Researcher: A glutamate on one helix of our target, the DUF1232 domain-containing protein from Cryobacterium arcticum, takes hydrogen bonds from consecutive CDR2 residues of the starting nanobody.

The target sequence is: MDVFQKLIPGFWECLRAELVVPDQAEIDRLRASVPTYVESLGSNRESAMRLGEDLGLLHSGWESRAEEAQRIVRAVTVYFLDTEDNVPDYYLSGLKDDDHVIAAAFTALGLARAESA

The starting nanobody is: QVQLQESGGGLVQAGGSLRLSCAASGSLANFNLLTWYRQAPGKQREWVATMTSRGRIAYASSVEGRFTLSRDNAKNTVYLQMNSLKPEDTAVYYCNLYIDGEHYWGQGTQVTVSS

Computed backbone of the complex, before any changes:
């Protein structure tokens, strides 16, 4: 938790309430919600697809992760899905913020990412 | 509707290599995630690695640097190259497709690593 908090100091207050251990029903719902949400996005869909795929990687093995890791994965997923404003400037800024928060989750979990050749 | 078949398992000495295959009989064009899991006797199923449809990959820390996912789109097949195998890698390996909220499982392939 301390590593994650230190990577996202500007986002801590909005994320801390979402650091909750999910039950299986919530895991299933959130996992399914990400591709649906990405499909609903307009001109920024391509940028959001990469973030949605990174979330998919975090969601893999979610059930077997330690509780701290489960909380982090839940919080960054809810953060990505939570859009209350549909303003172009917020939308572009929000994707940069989502990228930062998701990258911090990979770092905090010690997960290595790669690309297929 | 989608059927998966794993292959490539077997008996190998520690330090050896195996390449597992996960072949799909249905379309792979719309999958969200392709995942390898493993399950050793008396243990819970363990996540090993996942590939997205666009080729992004994550590995469990226990296999990072030793295992490599790759894909052959022409054959509708994903490969798990396993190098520097250890006795603790002994398990039944399963591939899984996640498509539109549903999971599709193969039957599994046994990997046994002797010391």
């Amino acid at each position: 938790m301390d590593v994650f908090q230190k990577l996202i100091p500007g986002f801590w207050e909005c994320l801390r309430a979402e650091l909750v251990v999910p039950d299986q029903a919530e895991i299933d719902r959130l996992r399914a919600s990400v591709p649906t949400y990405v499909e609903s996005l307009g001109s920024n869909r391509e940028s959001a697809m990469r973030l949605g795929e990174d979330l998919g990687l975090l969601h893999s093995g979610w059930e077997s992760r330690a509780e701290e890791a489960q909380r982090i994965v839940r919080a960054v997923t809810v953060y990505f899905l939570d859009t209350e404003d549909n303003v172009p400037d917020y939308y572009l800024s929000g994707l940069k913020d989502d990228d930062h928060v998701i990258a911090a989750a990979f770092t905090a979990l010690g997960l290595a990412r790669a690309e297929s050749a | 509707q989608v059927q998966l078949q794993e292959s490539g398992g077997g008996l190998v000495q520690a330090g050896g290599s195996l390449r597992l295959s996960c072949a799909a009989s249905g379309s792979l064009a719309n999958f969200n995630l392709l995942t390898w899991y493993r399950q050793a006797p008396g243990k819970q199923r363990e996540w090993v690695a996942t590939m997205t449809s666009r080729g992004r990959i994550a590995y469990a820390s226990s296999v990072e640097g030793r295992f490599t996912l790759s894909r052959d789109n022409a054959k509708n097949t994903v490969y798990l190259q396993m190098n520097s195998l250890k006795p603790e890698d002994t398990a039944v390996y399963y591939c899984n497709l996640y498509i539109d909220g549903e999971h599709y499982w193969g039957q599994g392939t046994q990997v046994t690593v002797s010391s």

Modeller: That is target Glu53, with each chain numbered sequentially rather than by an antibody scheme. Every structure and outcome here is a computed prediction, and none comes from an assay.

Researcher: The first candidate is T35K/R54S. Binder Thr35 in CDR1 grazes target Ser60, while Arg54 in CDR2 contacts target Glu53 and forms a salt bridge with Glu46. Does the pair strengthen or weaken the complex?

Modeller: It weakens the predicted complex greatly. Ser54 hydrogen-bonds to target Glu53 but loses the salt bridge, and Lys35 finds no lasting partner. Binder Arg56 trades target Glu115 for Glu53, and binder Trp47 and Thr50 lose some packing. Either mutation could be responsible.

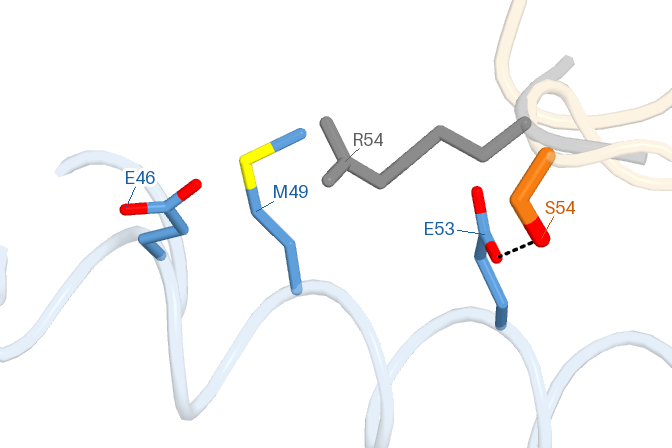
R54S is shown with the old side chain gray, the new one orange, and target Glu46, Met49 and Glu53 blue. Only one of the repeated predictions is pictured each time, with dashes for its possible hydrogen bonds; some don't hold up in repeat predictions, and the text doesn't count them.

Researcher: Binder Gly101 in CDR3 has no stable contact. Imagine changing only that, with G101T. How would affinity compare?

Modeller: Predicted affinity is comparable, so we keep the starting design. Thr101 only brushes target Ala32, probably too lightly to matter.

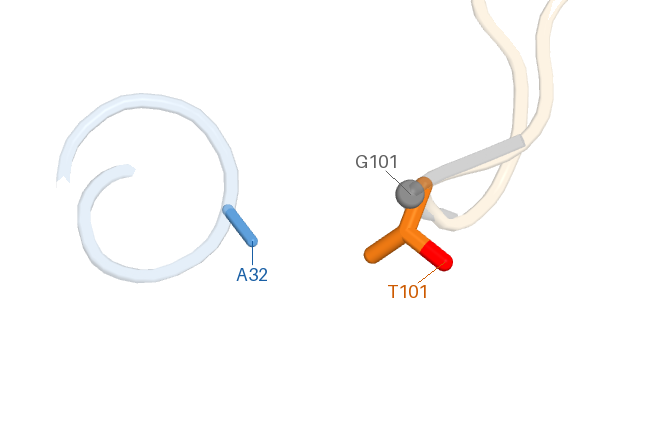
G101T is shown with target Ala32.

Researcher: Binder Met51 in CDR2 just reaches target Ser116. Does M51L make a better binder?

Modeller: No, it is predicted to be no different and is not kept. Leucine meets Ser116 just as lightly, and binder Gly55 gains a hydrogen bond to that serine. Either hydrophobic side chain seems to serve.

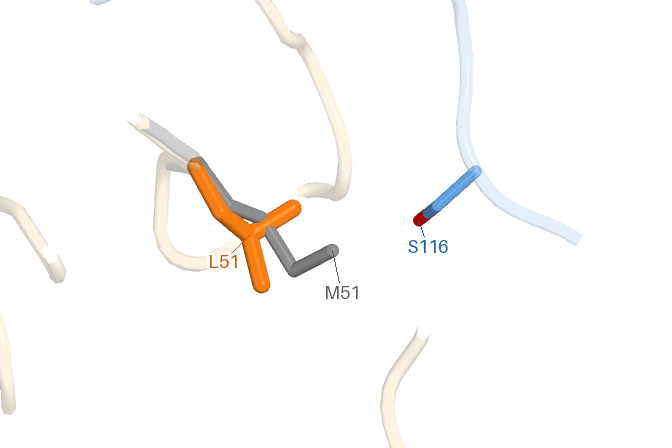
M51L is shown with target Ser116.

Researcher: Binder Gly55 in CDR2 makes a backbone-to-backbone hydrogen bond with target Ser116. Can I order G55N without losing binding?

Modeller: Yes, binding is expected to hold steady, though the starting design stays ours. Asn55 keeps that bond, which needs no side chain, and adds packing against Ser116 with no evident benefit.

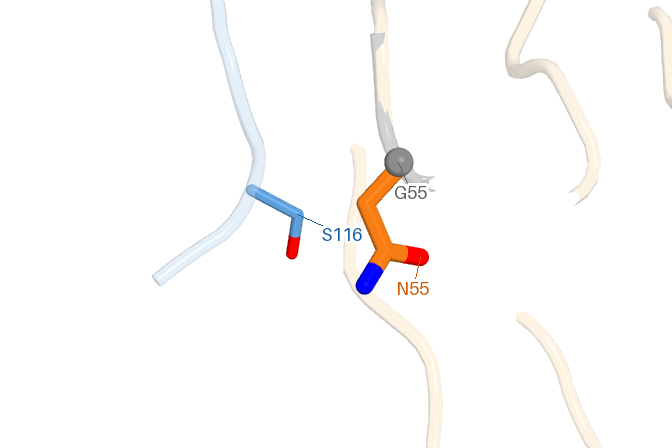
G55N is shown with target Ser116.

Researcher: Binder Ile57 in CDR2 pairs its backbone with target Ala114 and rests against Ala114 and Ser116. Does I57F strengthen or weaken the complex?

Modeller: It weakens it sharply in the prediction. Phe57 keeps those contacts and adds target Glu115, while binder Glu64 leaves target Ala112. The contacts hardly explain so large a drop; perhaps the ring fits this target loop poorly.

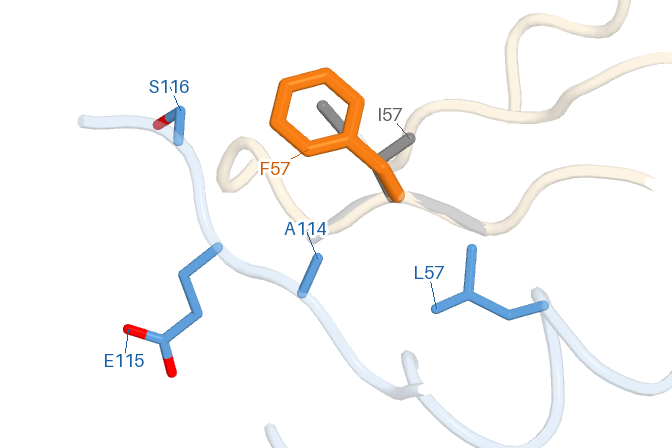
I57F is shown with target Leu57, Ala114, Glu115 and Ser116.

Researcher: Suppose the only change is R54H, replacing the arginine that meets target Glu46 and Glu53. How does affinity compare?

Modeller: Computed affinity is roughly unchanged, and arginine stays. His54 hydrogen-bonds to target Glu53 and lies against it and Met49. The Glu46 salt bridge therefore looks dispensable, at least when such packing is present.

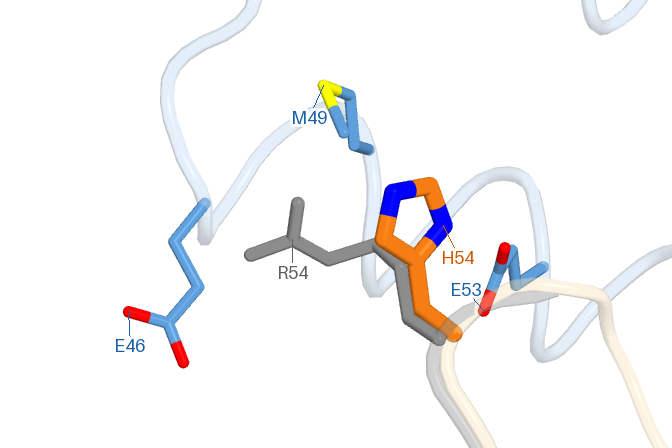
R54H is shown with target Glu46, Met49 and Glu53.

Researcher: Binder Arg56 in CDR2 forms salt bridges with target Asp54 and Glu115, but sits near the like charges of target Arg50 and Arg113. Does R56Y improve the binder?

Modeller: No, it is predicted to be far worse. No reliable binding arrangement emerges, plausibly because neutral tyrosine cannot replace those salt bridges.

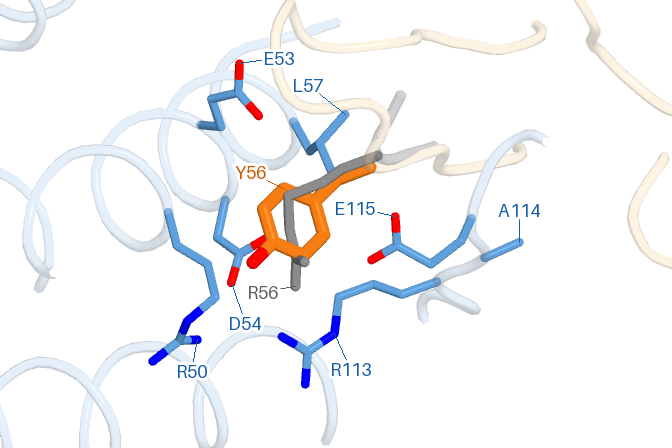
R56Y is overlaid on the earlier pose, with target Arg50, Asp54, Arg113 and Glu115.

Researcher: T35S/G101T changes the threonine grazing target Ser60 and the glycine with no stable partner. Can I order it without sacrificing binding?

Modeller: Yes, binding is expected to improve, and this becomes the best design so far. Ser35 still grazes target Ser60, while Thr101 now settles against target Ala32. Since G101T alone is neutral, the smaller serine probably helps, by itself or together with Thr101.

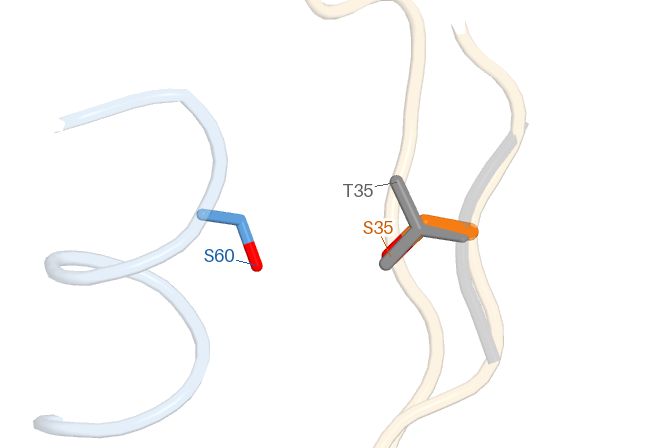
T35S is shown with target Ser60.

Researcher: On that background comes T52K/H103Q. Binder Thr52 in CDR2 hydrogen-bonds to target Glu53 and nestles against it and Leu57; binder His103 in CDR3 skims target Arg31. Is the complex stronger or weaker?

Modeller: It is predicted to be much weaker, and the binder cannot be placed with confidence. A long lysine may not fit where threonine sits, but the mutations are not separated.

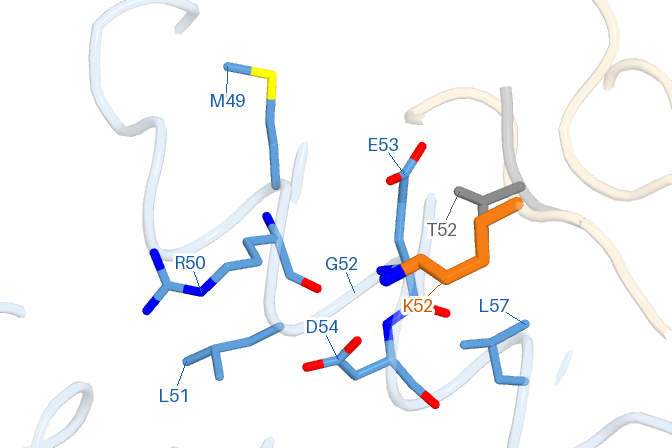
T52K is overlaid on the earlier pose, with target Arg50, Glu53, Asp54 and Leu57.

Researcher: Picture the best design so far with L33M/I57F. Binder Leu33 in CDR1 lies against target Gly56, and Ile57 against target Ala114 and Ser116. Where does affinity land?

Modeller: Predicted affinity is lower. Met33 adds contact with target Glu53, Phe57 adds target Glu115, and binder Phe31 reaches target Pro35, Val38 and Gly52. Phe57 is the likely liability, given its effect alone.

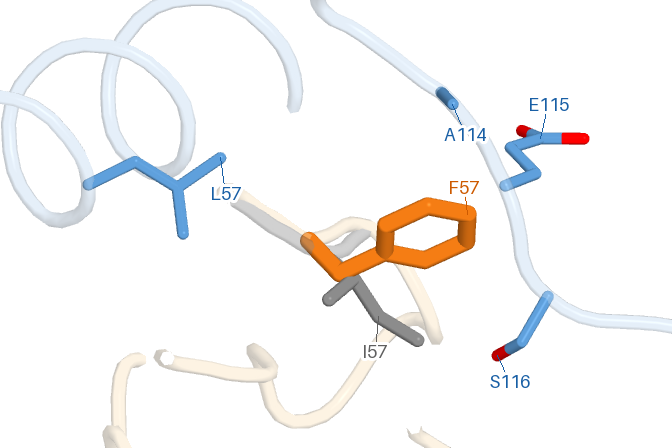
I57F is shown with target Leu57, Ala114, Glu115 and Ser116.

Researcher: S53N/I57D changes that same isoleucine and binder Ser53 in CDR2, which hydrogen-bonds to target Glu53. Is this a better binder?

Modeller: No, a far worse one, as modelled. Asn53 scarcely meets target Glu53, and Asp57 only brushes target Leu57. The backbone bonds to target Ala114 and Ser116 go, as does the salt bridge to Glu115. An acid may be unwelcome beside that glutamate, though either mutation could contribute.

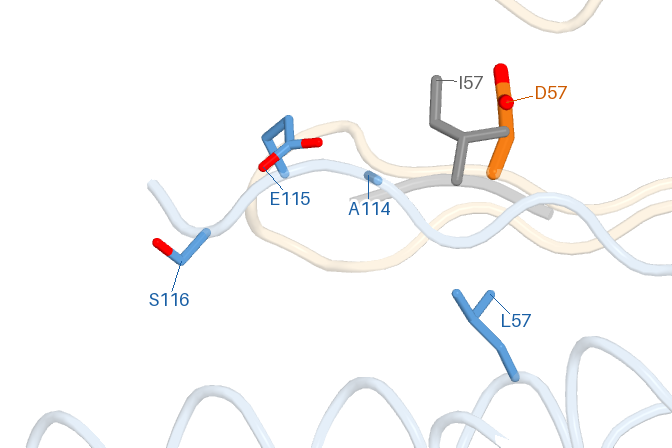
I57D is shown with target Leu57, Ala114, Glu115 and Ser116.

Researcher: Can I safely order T52H, replacing the threonine that touches target Glu53 and Leu57?

Modeller: No, binding is expected to drop steeply. His52 still touches target Glu53, but loses the hydrogen bond and the target Leu57 contact. Binder Ser53 and Arg54 also lose hydrogen bonds to Glu53. Together with the lysine candidate, this suggests the position needs a small side chain.

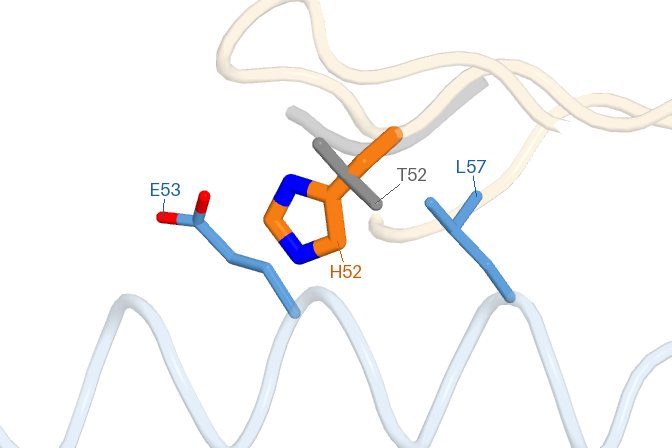
T52H is shown with target Glu53 and Leu57.

Researcher: Binder Asn32 in CDR1 skims target Pro35, and binder Ile99 in CDR3 has no persistent contact. Does N32E/I99Q strengthen or weaken the complex?

Modeller: It does neither in the prediction, and is not kept. Glu32 still skims the proline and Gln99 finds no partner, so the interface probably changes little.

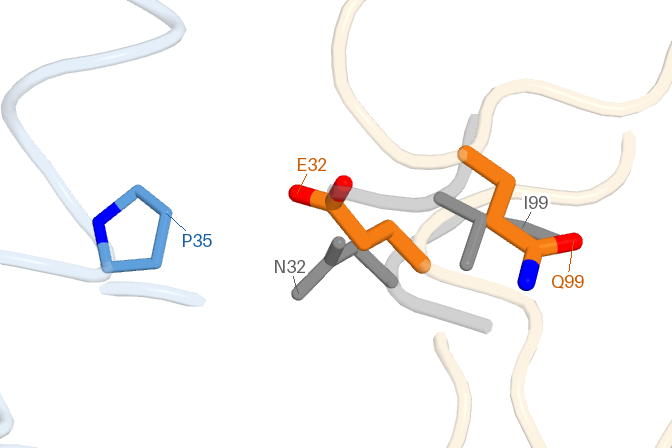
N32E/I99Q is shown with target Pro35.

Researcher: Imagine N32L/T101F instead, changing that asparagine and the threonine against target Ala32. How would affinity compare?

Modeller: Computed affinity is far lower, with no dependable pose. Phenylalanine may be too bulky against the target helix, but the leucine could also be at fault.

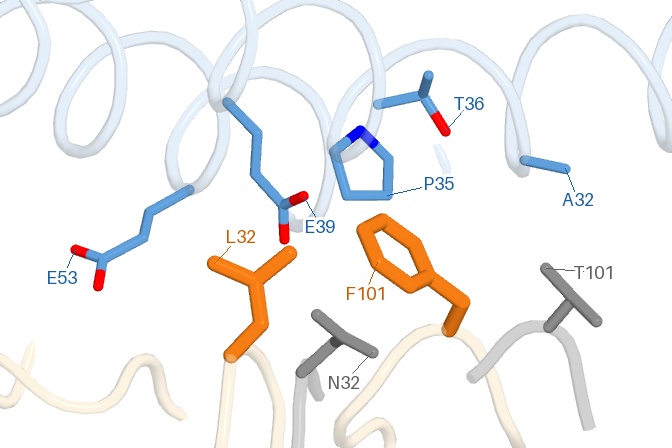
N32L/T101F is shown with target Ala32, Pro35, Thr36, Glu39 and Glu53.

Researcher: G55E/R56S replaces the glycine bonded to target Ser116 and the arginine bridging target Asp54 and Glu115. Does it make a better binder?

Modeller: No, it is predicted to be much worse. The binder shifts, Glu55 has no lasting contact, and Ser56 hydrogen-bonds to the backbone of target Ala114. Binder Thr52 and Arg54 lose hydrogen bonds to target Glu53, though binder Asn32 gains one. Making this loop more negative probably suits the acidic patch poorly.

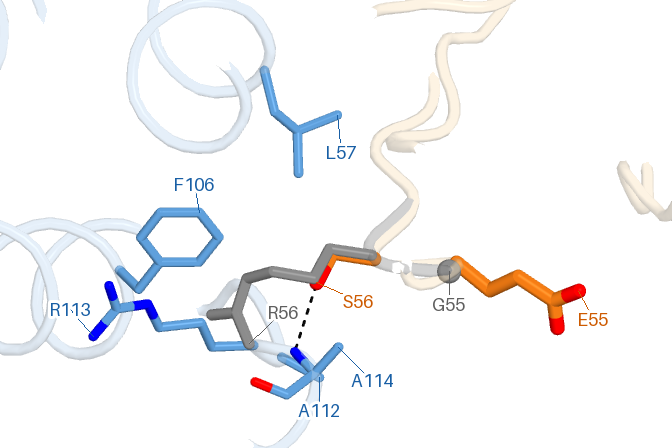
G55E/R56S is shown with the old binder overlaid on the new pose, near target Leu57, Phe106, Ala112, Arg113 and Ala114.

Researcher: Binder Phe31 in CDR1 has no regular contact in the best design so far. Can I order F31Y without losing binding?

Modeller: Yes, predicted binding improves, and we keep it. Tyr31 lies against target Pro35 and Glu53 and hydrogen-bonds to the backbone of Gly52. Binder Ser53 also gains a backbone hydrogen bond to target Glu53. The added hydroxyl likely anchors the ring.

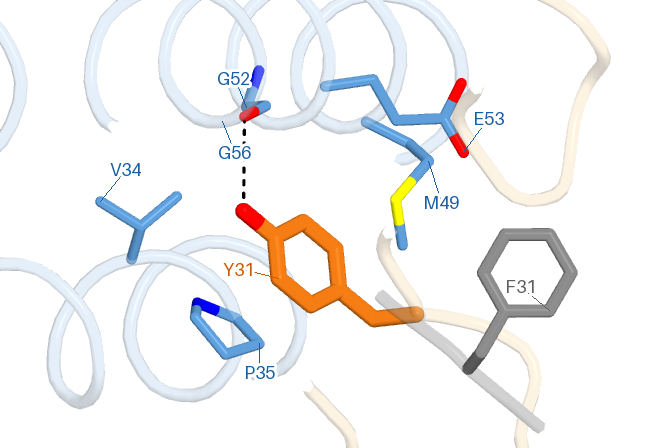
F31Y is shown with the old binder overlaid on the new pose, near target Pro35, Gly52 and Glu53.

Researcher: Which design is best overall?

Modeller: The one carrying F31Y/T35S/G101T, which has a confidently modelled interface and is predicted to bind far better than the start.

Its sequence is: QVQLQESGGGLVQAGGSLRLSCAASGSLANYNLLSWYRQAPGKQREWVATMTSRGRIAYASSVEGRFTLSRDNAKNTVYLQMNSLKPEDTAVYYCNLYIDTEHYWGQGTQVTVSS

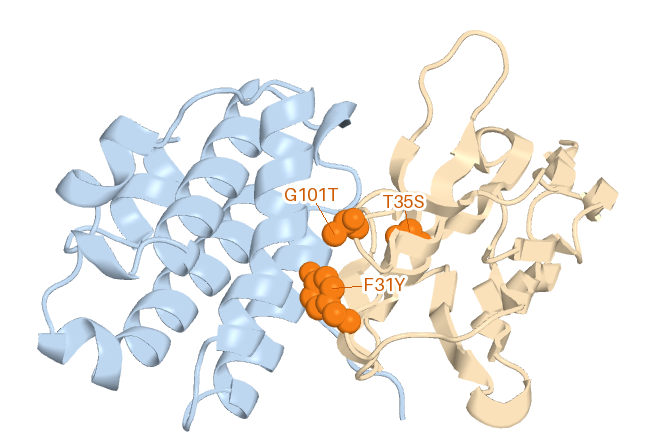
The final complex shows the target pale blue, the binder pale orange, and the F31Y/T35S/G101T side chains as orange spheres.

Researcher: What does this target want from a binder?

Modeller: The predictions favor an interface carried by CDR2. Small, polar Thr52 and Ser53 hydrogen-bond to target Glu53, and positive Arg56 bridges target Asp54 and Glu115. Binder Gly55 and Ile57 pair backbones with target Ser116 and Ala114, while binder Trp47 and Thr50 cover target Ser60. Around that core, they favor binder Tyr31 for packing and hydrogen bonding, and Ser35 together with Thr101.

The binder tolerates leucine at 51, histidine at 54 and asparagine at 55. The predictions argue against bulk at 52, losing the positive charge at 56, and phenylalanine at 57. Acids at 55 or 57, lysine at 35 and a large ring at 101 also look risky, though that evidence comes only from paired mutations.